The target was a stress responsive protein from Bacillota: MIKHIVMWNIKEELDLNRTRQTLKEKLEALMNTVESLKEISVGFNYNTSEAKRDIVLITSFSDKAGLDAYIIHPAHIEVGEYVRQVTQDRVVVDYEY

The starting antibody Fv, its heavy (H:) and light (L:) chains each numbered sequentially, was: VH: QVQLVQSGAEVKKPGASVKVSCKAFGYTFTNAMIHWVRQAPGQGLEWVGWIIPKYGYTNYAQKFQGRVTMTRDTSISTAYMELSRLRSDDTAVYYCARASGEDYALDIWGQGTMVTVSS VL: DIQMTQSPSSVSASVGDRVTIACRASESIDDLLNWYQQRPGKAPQLLIYAADNLESGVPSRFSGSGSGTDFTLTINSLQPEDFATYYCQQSFSTRFTFGGGTKLEIK

Co-folded model of the target and the binder:
Amino acid sequence: MIKHIVMWNIKEELDLNRTRQTLKEKLEALMNTVESLKEISVGFNYNTSEAKRDIVLITSFSDKAGLDAYIIHPAHIEVGEYVRQVTQDRVVVDYEY
Amino acid sequence: QVQLVQSGAEVKKPGASVKVSCKAFGYTFTNAMIHWVRQAPGQGLEWVGWIIPKYGYTNYAQKFQGRVTMTRDTSISTAYMELSRLRSDDTAVYYCARASGEDYALDIWGQGTMVTVSS
Amino acid sequence: DIQMTQSPSSVSASVGDRVTIACRASESIDDLLNWYQQRPGKAPQLLIYAADNLESGVPSRFSGSGSGTDFTLTINSLQPEDFATYYCQQSFSTRFTFGGGTKLEIK
């Protein structure tokens, strides 16, 4: 099993709450189209610190092939274009469990 | 060993079409994207487009829209690029390259296929 | 489409020198900037991905930096085998674009 966890900040010029809500809707909709995606959850950070990120994506897959298929899926590529336009400071953790 | 092996050099007349093949070895062909990049003699690299072999989806540079078609055959791990209505300024080396990972960097390149368009 | 501008178009340097090559994007591409080396008569090879990550097998004398619109490739202690053309390329858009290239000549 693989977890793929990504965190971002929202670009400073954008409305934080509206942008995070749009991201949540677009990202979680991937569950309906990406067959290899086992679980997806988007969370909004309620804390403030210098190390913070504004939003988290948590996904799970059966194996690395499932994660690879998710990364190149046309629906993910389309959502990824929006994500890159509205976010910054991306960090990622992939781990086996 | 991961590699991409392309078809041999082609000489074409203006107005013809060319179809270049790119066969993948050493990795699962459907787990990555294939991009096509060309280079005219003495010139820089020019992106032509990509195909997602698993799904057959494509995206082309605006300059080539309507003249290029990218396809694949997953049973033989091979991608294809067909360029139609050839002109002398289509003379170039055509590369295929694999994109993988979340940065979509082109980490494995084919050896290139020289296409010469002359009358 | 996102325009990528490289400078200089060519540079001459001696073995052991430090060389810096610049790449500028016409709009922010975050850190989605990749660097390639192309030796004469050869296919390009990936050097650096996502602005500052060294591809496996690339010598540590190569480094990348930058984010947003301004990026640099640095070669510390230039070696004879570094005689090549270097290209930047953005992967931020679904339509990739390359810089015009920088030809590095060894004196």

Every structure and outcome here was predicted by computer, and none was checked in the laboratory.

## Mutant 1

Under H:K54→R and L:F92→N, the predicted interface became neither stronger nor weaker. In CDR-H2, lysine had rested against the target's A69, which arginine only grazed. In CDR-L3, asparagine gave up phenylalanine's packing on the target's R84 but kept the hydrogen bond, which came from the binder's backbone. The starting design remained the current lead.

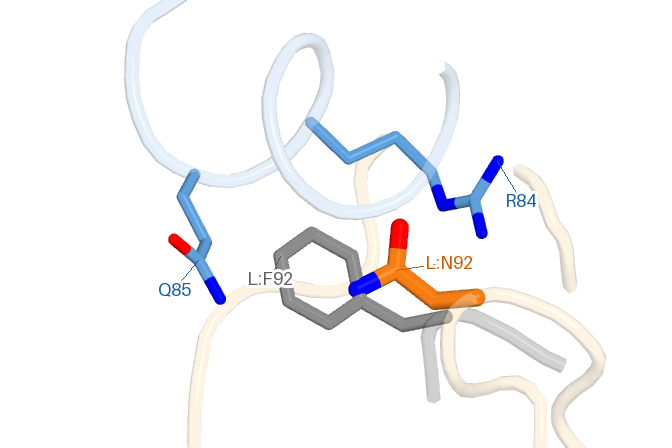
L:F92→N beside R84 and Q85, with the old side chain gray, the new one orange and target residues blue. Only one of the repeated predictions is pictured each time, with dashes for its possible hydrogen bonds; the text follows the consensus of the predictions, so the two can differ.

## Mutant 2

The H:M33→V and L:T94→R mutant brought no real predicted gain or loss. In CDR-H1, methionine had touched the target's I72 and I77, while the shorter valine reached only I72. In CDR-L3, arginine replaced a scarcely engaged threonine, packing on target I77 and E81 and forming a salt bridge and backbone hydrogen bond with E81. Perhaps the effects cancelled.

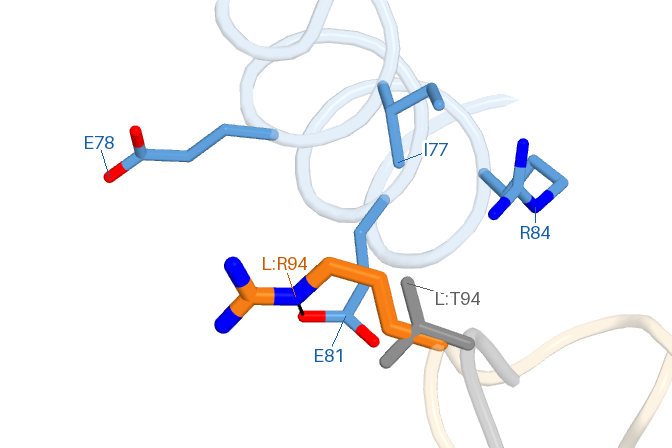
L:T94→R with target I77, E78, E81 and R84.

## Mutant 3

Following H:Y55→M and L:F92→E, predicted affinity turned out far lower. The CDR-H2 tyrosine had lain against target H73 and P74, and the phenylalanine against R84. Losing these broad aromatic surfaces may have been costly, but the mutant could not be placed reliably, so its contacts were unknown.

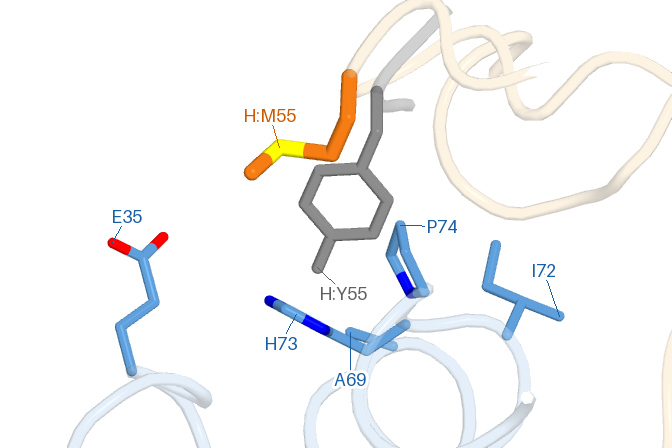
H:Y55→M with target A69, I72, H73 and P74.

## Mutant 4

Let's talk about H:I52→Y and H:E102→L. Together they badly hurt modelled binding, leaving no trustworthy pose. The CDR-H2 isoleucine had nestled among target I72, P74 and I77, where tyrosine may have been too bulky. The CDR-H3 glutamate had packed on target I71, hydrogen-bonded to H4 and formed a salt bridge with R90. Leucine's side chain could supply neither polar interaction.

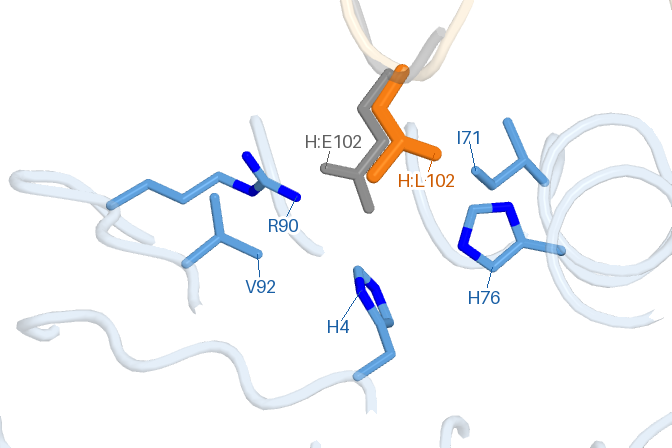
H:E102→L, overlaid on the current lead's pose, near target H4, I71, H76 and R90.

## Mutant 5

Judged against the current lead, the L:F92→H mutant's predicted hold was neither firmer nor looser. Histidine kept both the backbone hydrogen bond and the packing with target R84, so one flat ring apparently stood in for another. The mutation was not carried forward.

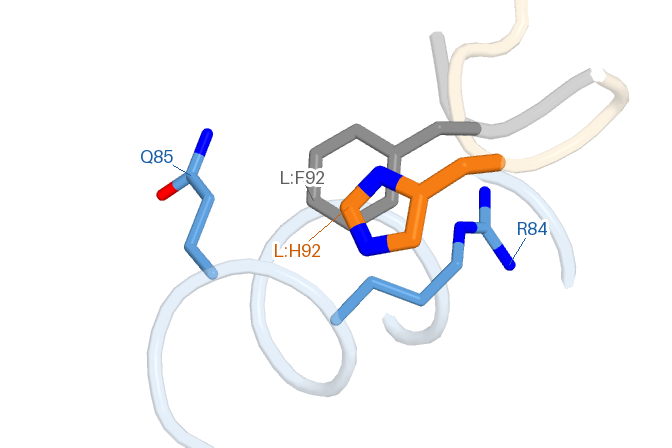
L:F92→H beside target R84 and Q85.

## Mutant 6

Under H:M33→L and H:I52→K, the computed interface became much weaker, with no dependable placement. The original residues had together covered the target's nonpolar I72, P74 and I77. Burying lysine's charge there was a plausible penalty, though leucine's share could not be separated out.

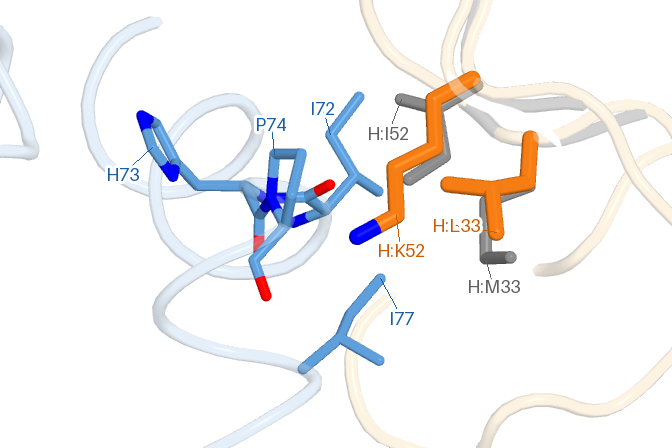
H:M33→L and H:I52→K, overlaid on the current lead's pose, with target I72, H73, P74 and I77.

## Mutant 7

The H:M33→F and H:Y104→L mutant was a predicted draw. Phenylalanine preserved methionine's contacts with target I72 and I77, although H:I52 lost touch with P74. In CDR-H3, tyrosine had packed on target I71 and hydrogen-bonded to its backbone, whereas leucine hardly reached it. That tyrosine therefore seemed dispensable, at least in this pairing.

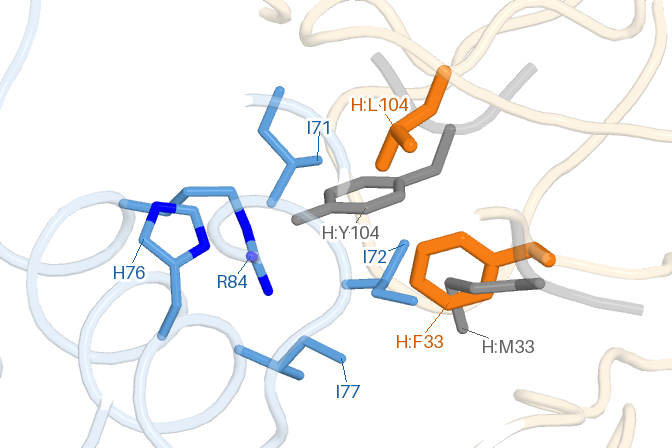
H:M33→F and H:Y104→L with target I71, I72, H76 and I77.

## Mutant 8

After H:Y104→S and L:L32→D, expected affinity came out lower. The tyrosine had engaged target I71, and the CDR-L1 leucine had leaned on R84. You might think aspartate would suit an arginine neighbour, but no convincing pose emerged. The small polar replacements may simply have offered too little packing surface.

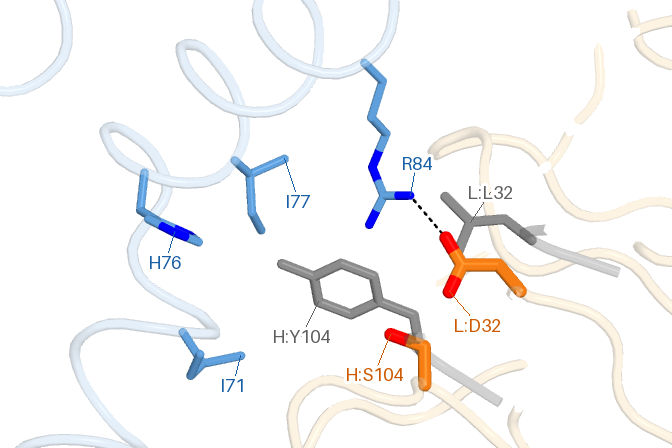
H:Y104→S and L:L32→D with target I71, H76, I77 and R84.

## Mutant 9

Now consider L:L32→Y. It greatly helped predicted binding. Tyrosine kept leucine's contact with R84, on a target helix, and also reached R90, on a loop, through packing and a hydrogen bond. Next door, L:D31 gained a salt bridge with R90. A ring tipped with a hydroxyl probably suited these arginines by offering both a flat face and a polar partner. This mutant became the current lead.

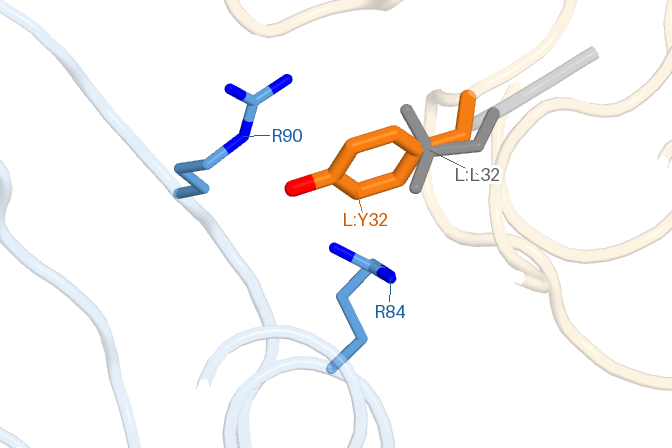
L:L32→Y with target R84 and R90.

## Mutant 10

Compared with that new lead, the H:M33→Y mutant's modelled grip was far looser, and its pose was uncertain. Methionine had packed on target I72 and I77. Phenylalanine had been tolerated here, albeit in a different background, so the likelier problem was a polar hydroxyl pushed against nonpolar side chains, rather than the ring itself.

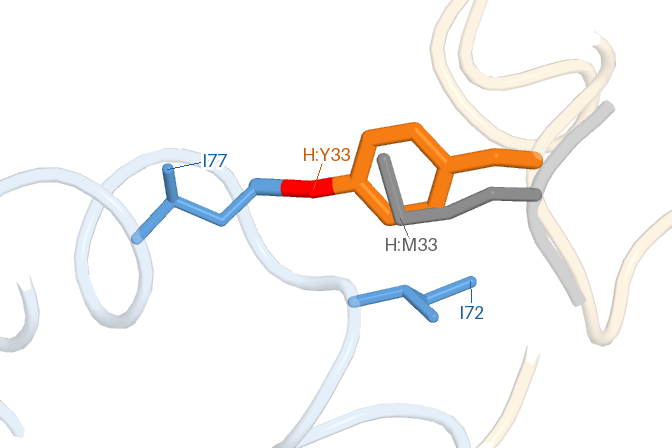
H:M33→Y with target I72 and I77.

## Mutant 11

With H:I52→V and H:Y57→L, both in CDR-H2, the predicted interface grew stronger. Valine held on to target I72 but let go of P74 and I77, while leucine took over tyrosine's packing on P74. Elsewhere, H:M33 lost target I77 and L:D30 picked up Q88. These contacts did not readily explain the gain, though smaller side chains may have let the antibody settle differently. Both mutations joined the current lead.

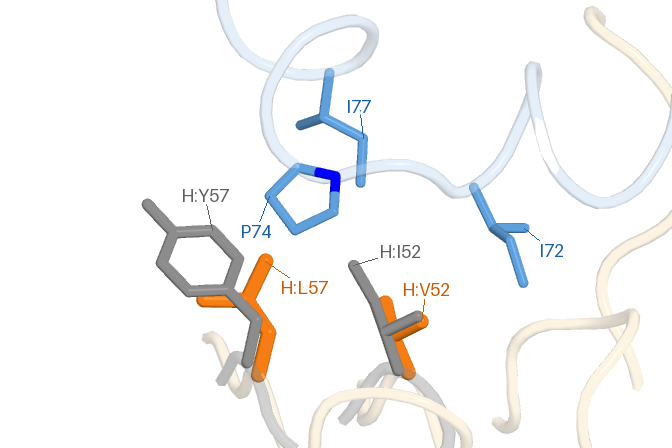
H:I52→V and H:Y57→L with target I72, P74 and I77.

## Mutant 12

The L:T94→N mutant neither gained nor lost appreciably in computed binding. By now, threonine packed on target E81 and hydrogen-bonded to it. Asparagine did the same and added a hydrogen bond to R84, perhaps merely replacing one with water. Threonine stayed.

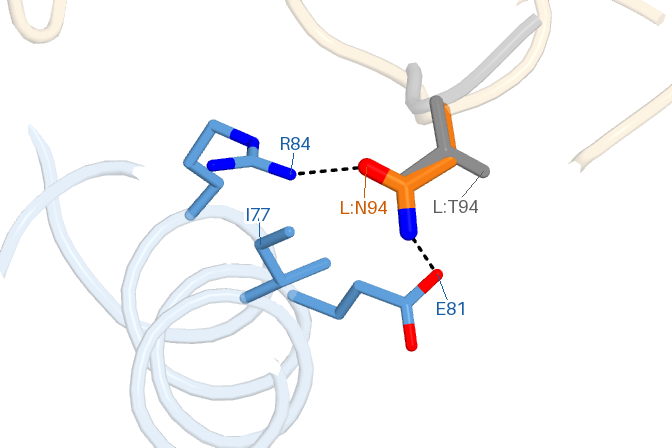
L:T94→N with target I77, E81 and R84.

## Mutant 13

Following L:A50→L, predicted affinity fell. This CDR-L2 alanine had just brushed target R90. Leucine found no lasting contact of its own, and the salt bridge between L:D31 and R90 disappeared, suggesting that the extra bulk disturbed the arginine's surroundings.

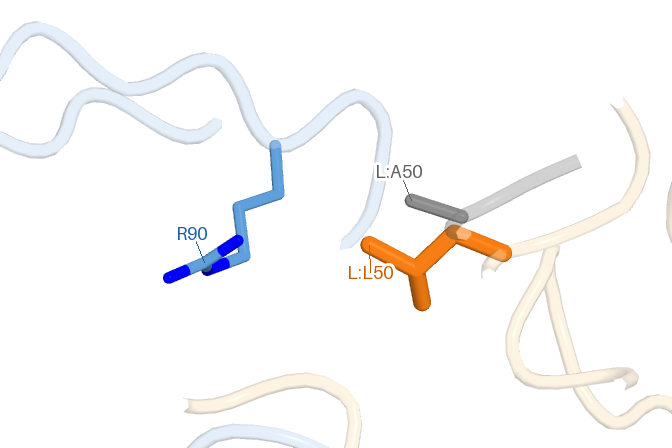
L:A50→L with target R90.

## Mutant 14

Let's turn to H:T30→S. It left modelled binding essentially unchanged. Threonine and serine alike only skimmed target I72, so this CDR-H1 methyl group seemed to matter little. H:M33 regained its contact with target I77, but the current lead stood.

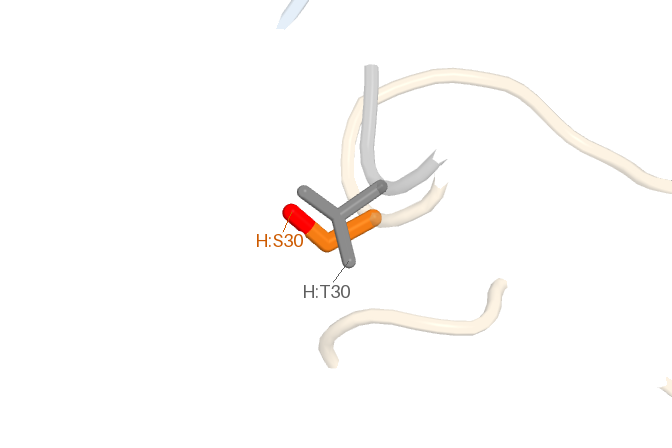
H:T30→S, with no target residue near enough to be drawn.

## Mutant 15

Against the current lead, the L:F92→H and L:R95→P mutant had a firmer predicted hold, and both mutations were kept. Histidine retained phenylalanine's interactions with target R84 and added a hydrogen bond to that residue's backbone. Neither arginine nor proline at L:95 touched the target steadily. Meanwhile, H:Y104 lost its packing and hydrogen bond with target I71, and L:T94 its hydrogen bond to E81. Histidine alone had been neutral in the starting design, so proline may have helped by shaping CDR-L3, but the intervening mutations could also have mattered.

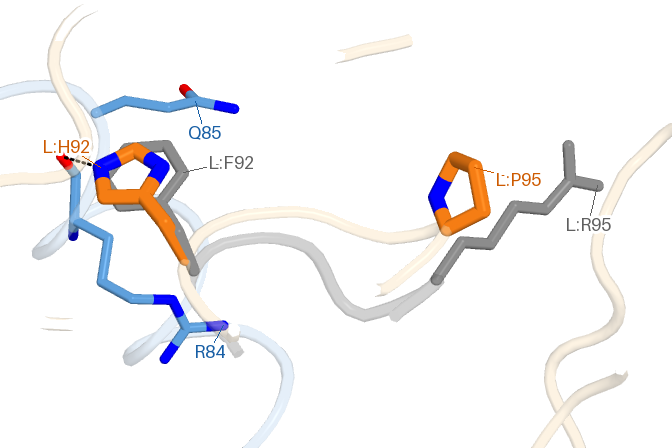
L:F92→H and L:R95→P with target R84 and Q85.

## What the target wanted

That last mutant was the best overall, with predicted binding far better than the start's. It carried H:I52→V, H:Y57→L, L:L32→Y, L:F92→H and L:R95→P.

Its sequence was: VH: QVQLVQSGAEVKKPGASVKVSCKAFGYTFTNAMIHWVRQAPGQGLEWVGWIVPKYGLTNYAQKFQGRVTMTRDTSISTAYMELSRLRSDDTAVYYCARASGEDYALDIWGQGTMVTVSS VL: DIQMTQSPSSVSASVGDRVTIACRASESIDDYLNWYQQRPGKAPQLLIYAADNLESGVPSRFSGSGSGTDFTLTINSLQPEDFATYYCQQSHSTPFTFGGGTKLEIK

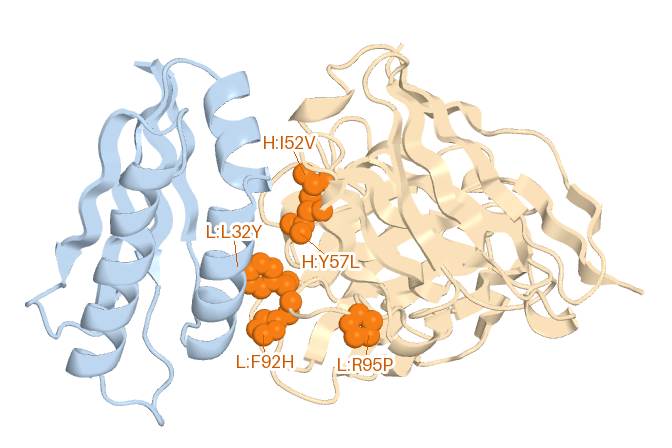
The whole final complex, with the target pale blue, the binder pale orange and side chains that differ from the start as orange spheres.

So what did the predictions favor? Around the target's R84 and R90, they favored polar rings and nearby acids. Tyrosine at L:32, spanning both arginines, gave the clearest gain from a lone mutation. In the confidently modelled final complex, L:H92 also held R84, while L:D31 and H:D103 formed salt bridges with R90.

Across the target's largely helical stretch from I72 to I77, they favored nonpolar packing: H:V52 on I72, H:W50 on I77, H:L57 on P74, and the ring of H:Y55 on H73 and P74. Alongside, H:E102 supplied a polar partner for the target's H4 and H76.

The predictions argued against tyrosine at H:33 and leucine's bulk at L:50. Less certainly, because the mutations came in pairs, they disfavored a large or charged residue at H:52, leucine at H:102, losing the ring at H:55, and acids directly at L:32 or L:92, where the best design met the target's arginines with rings.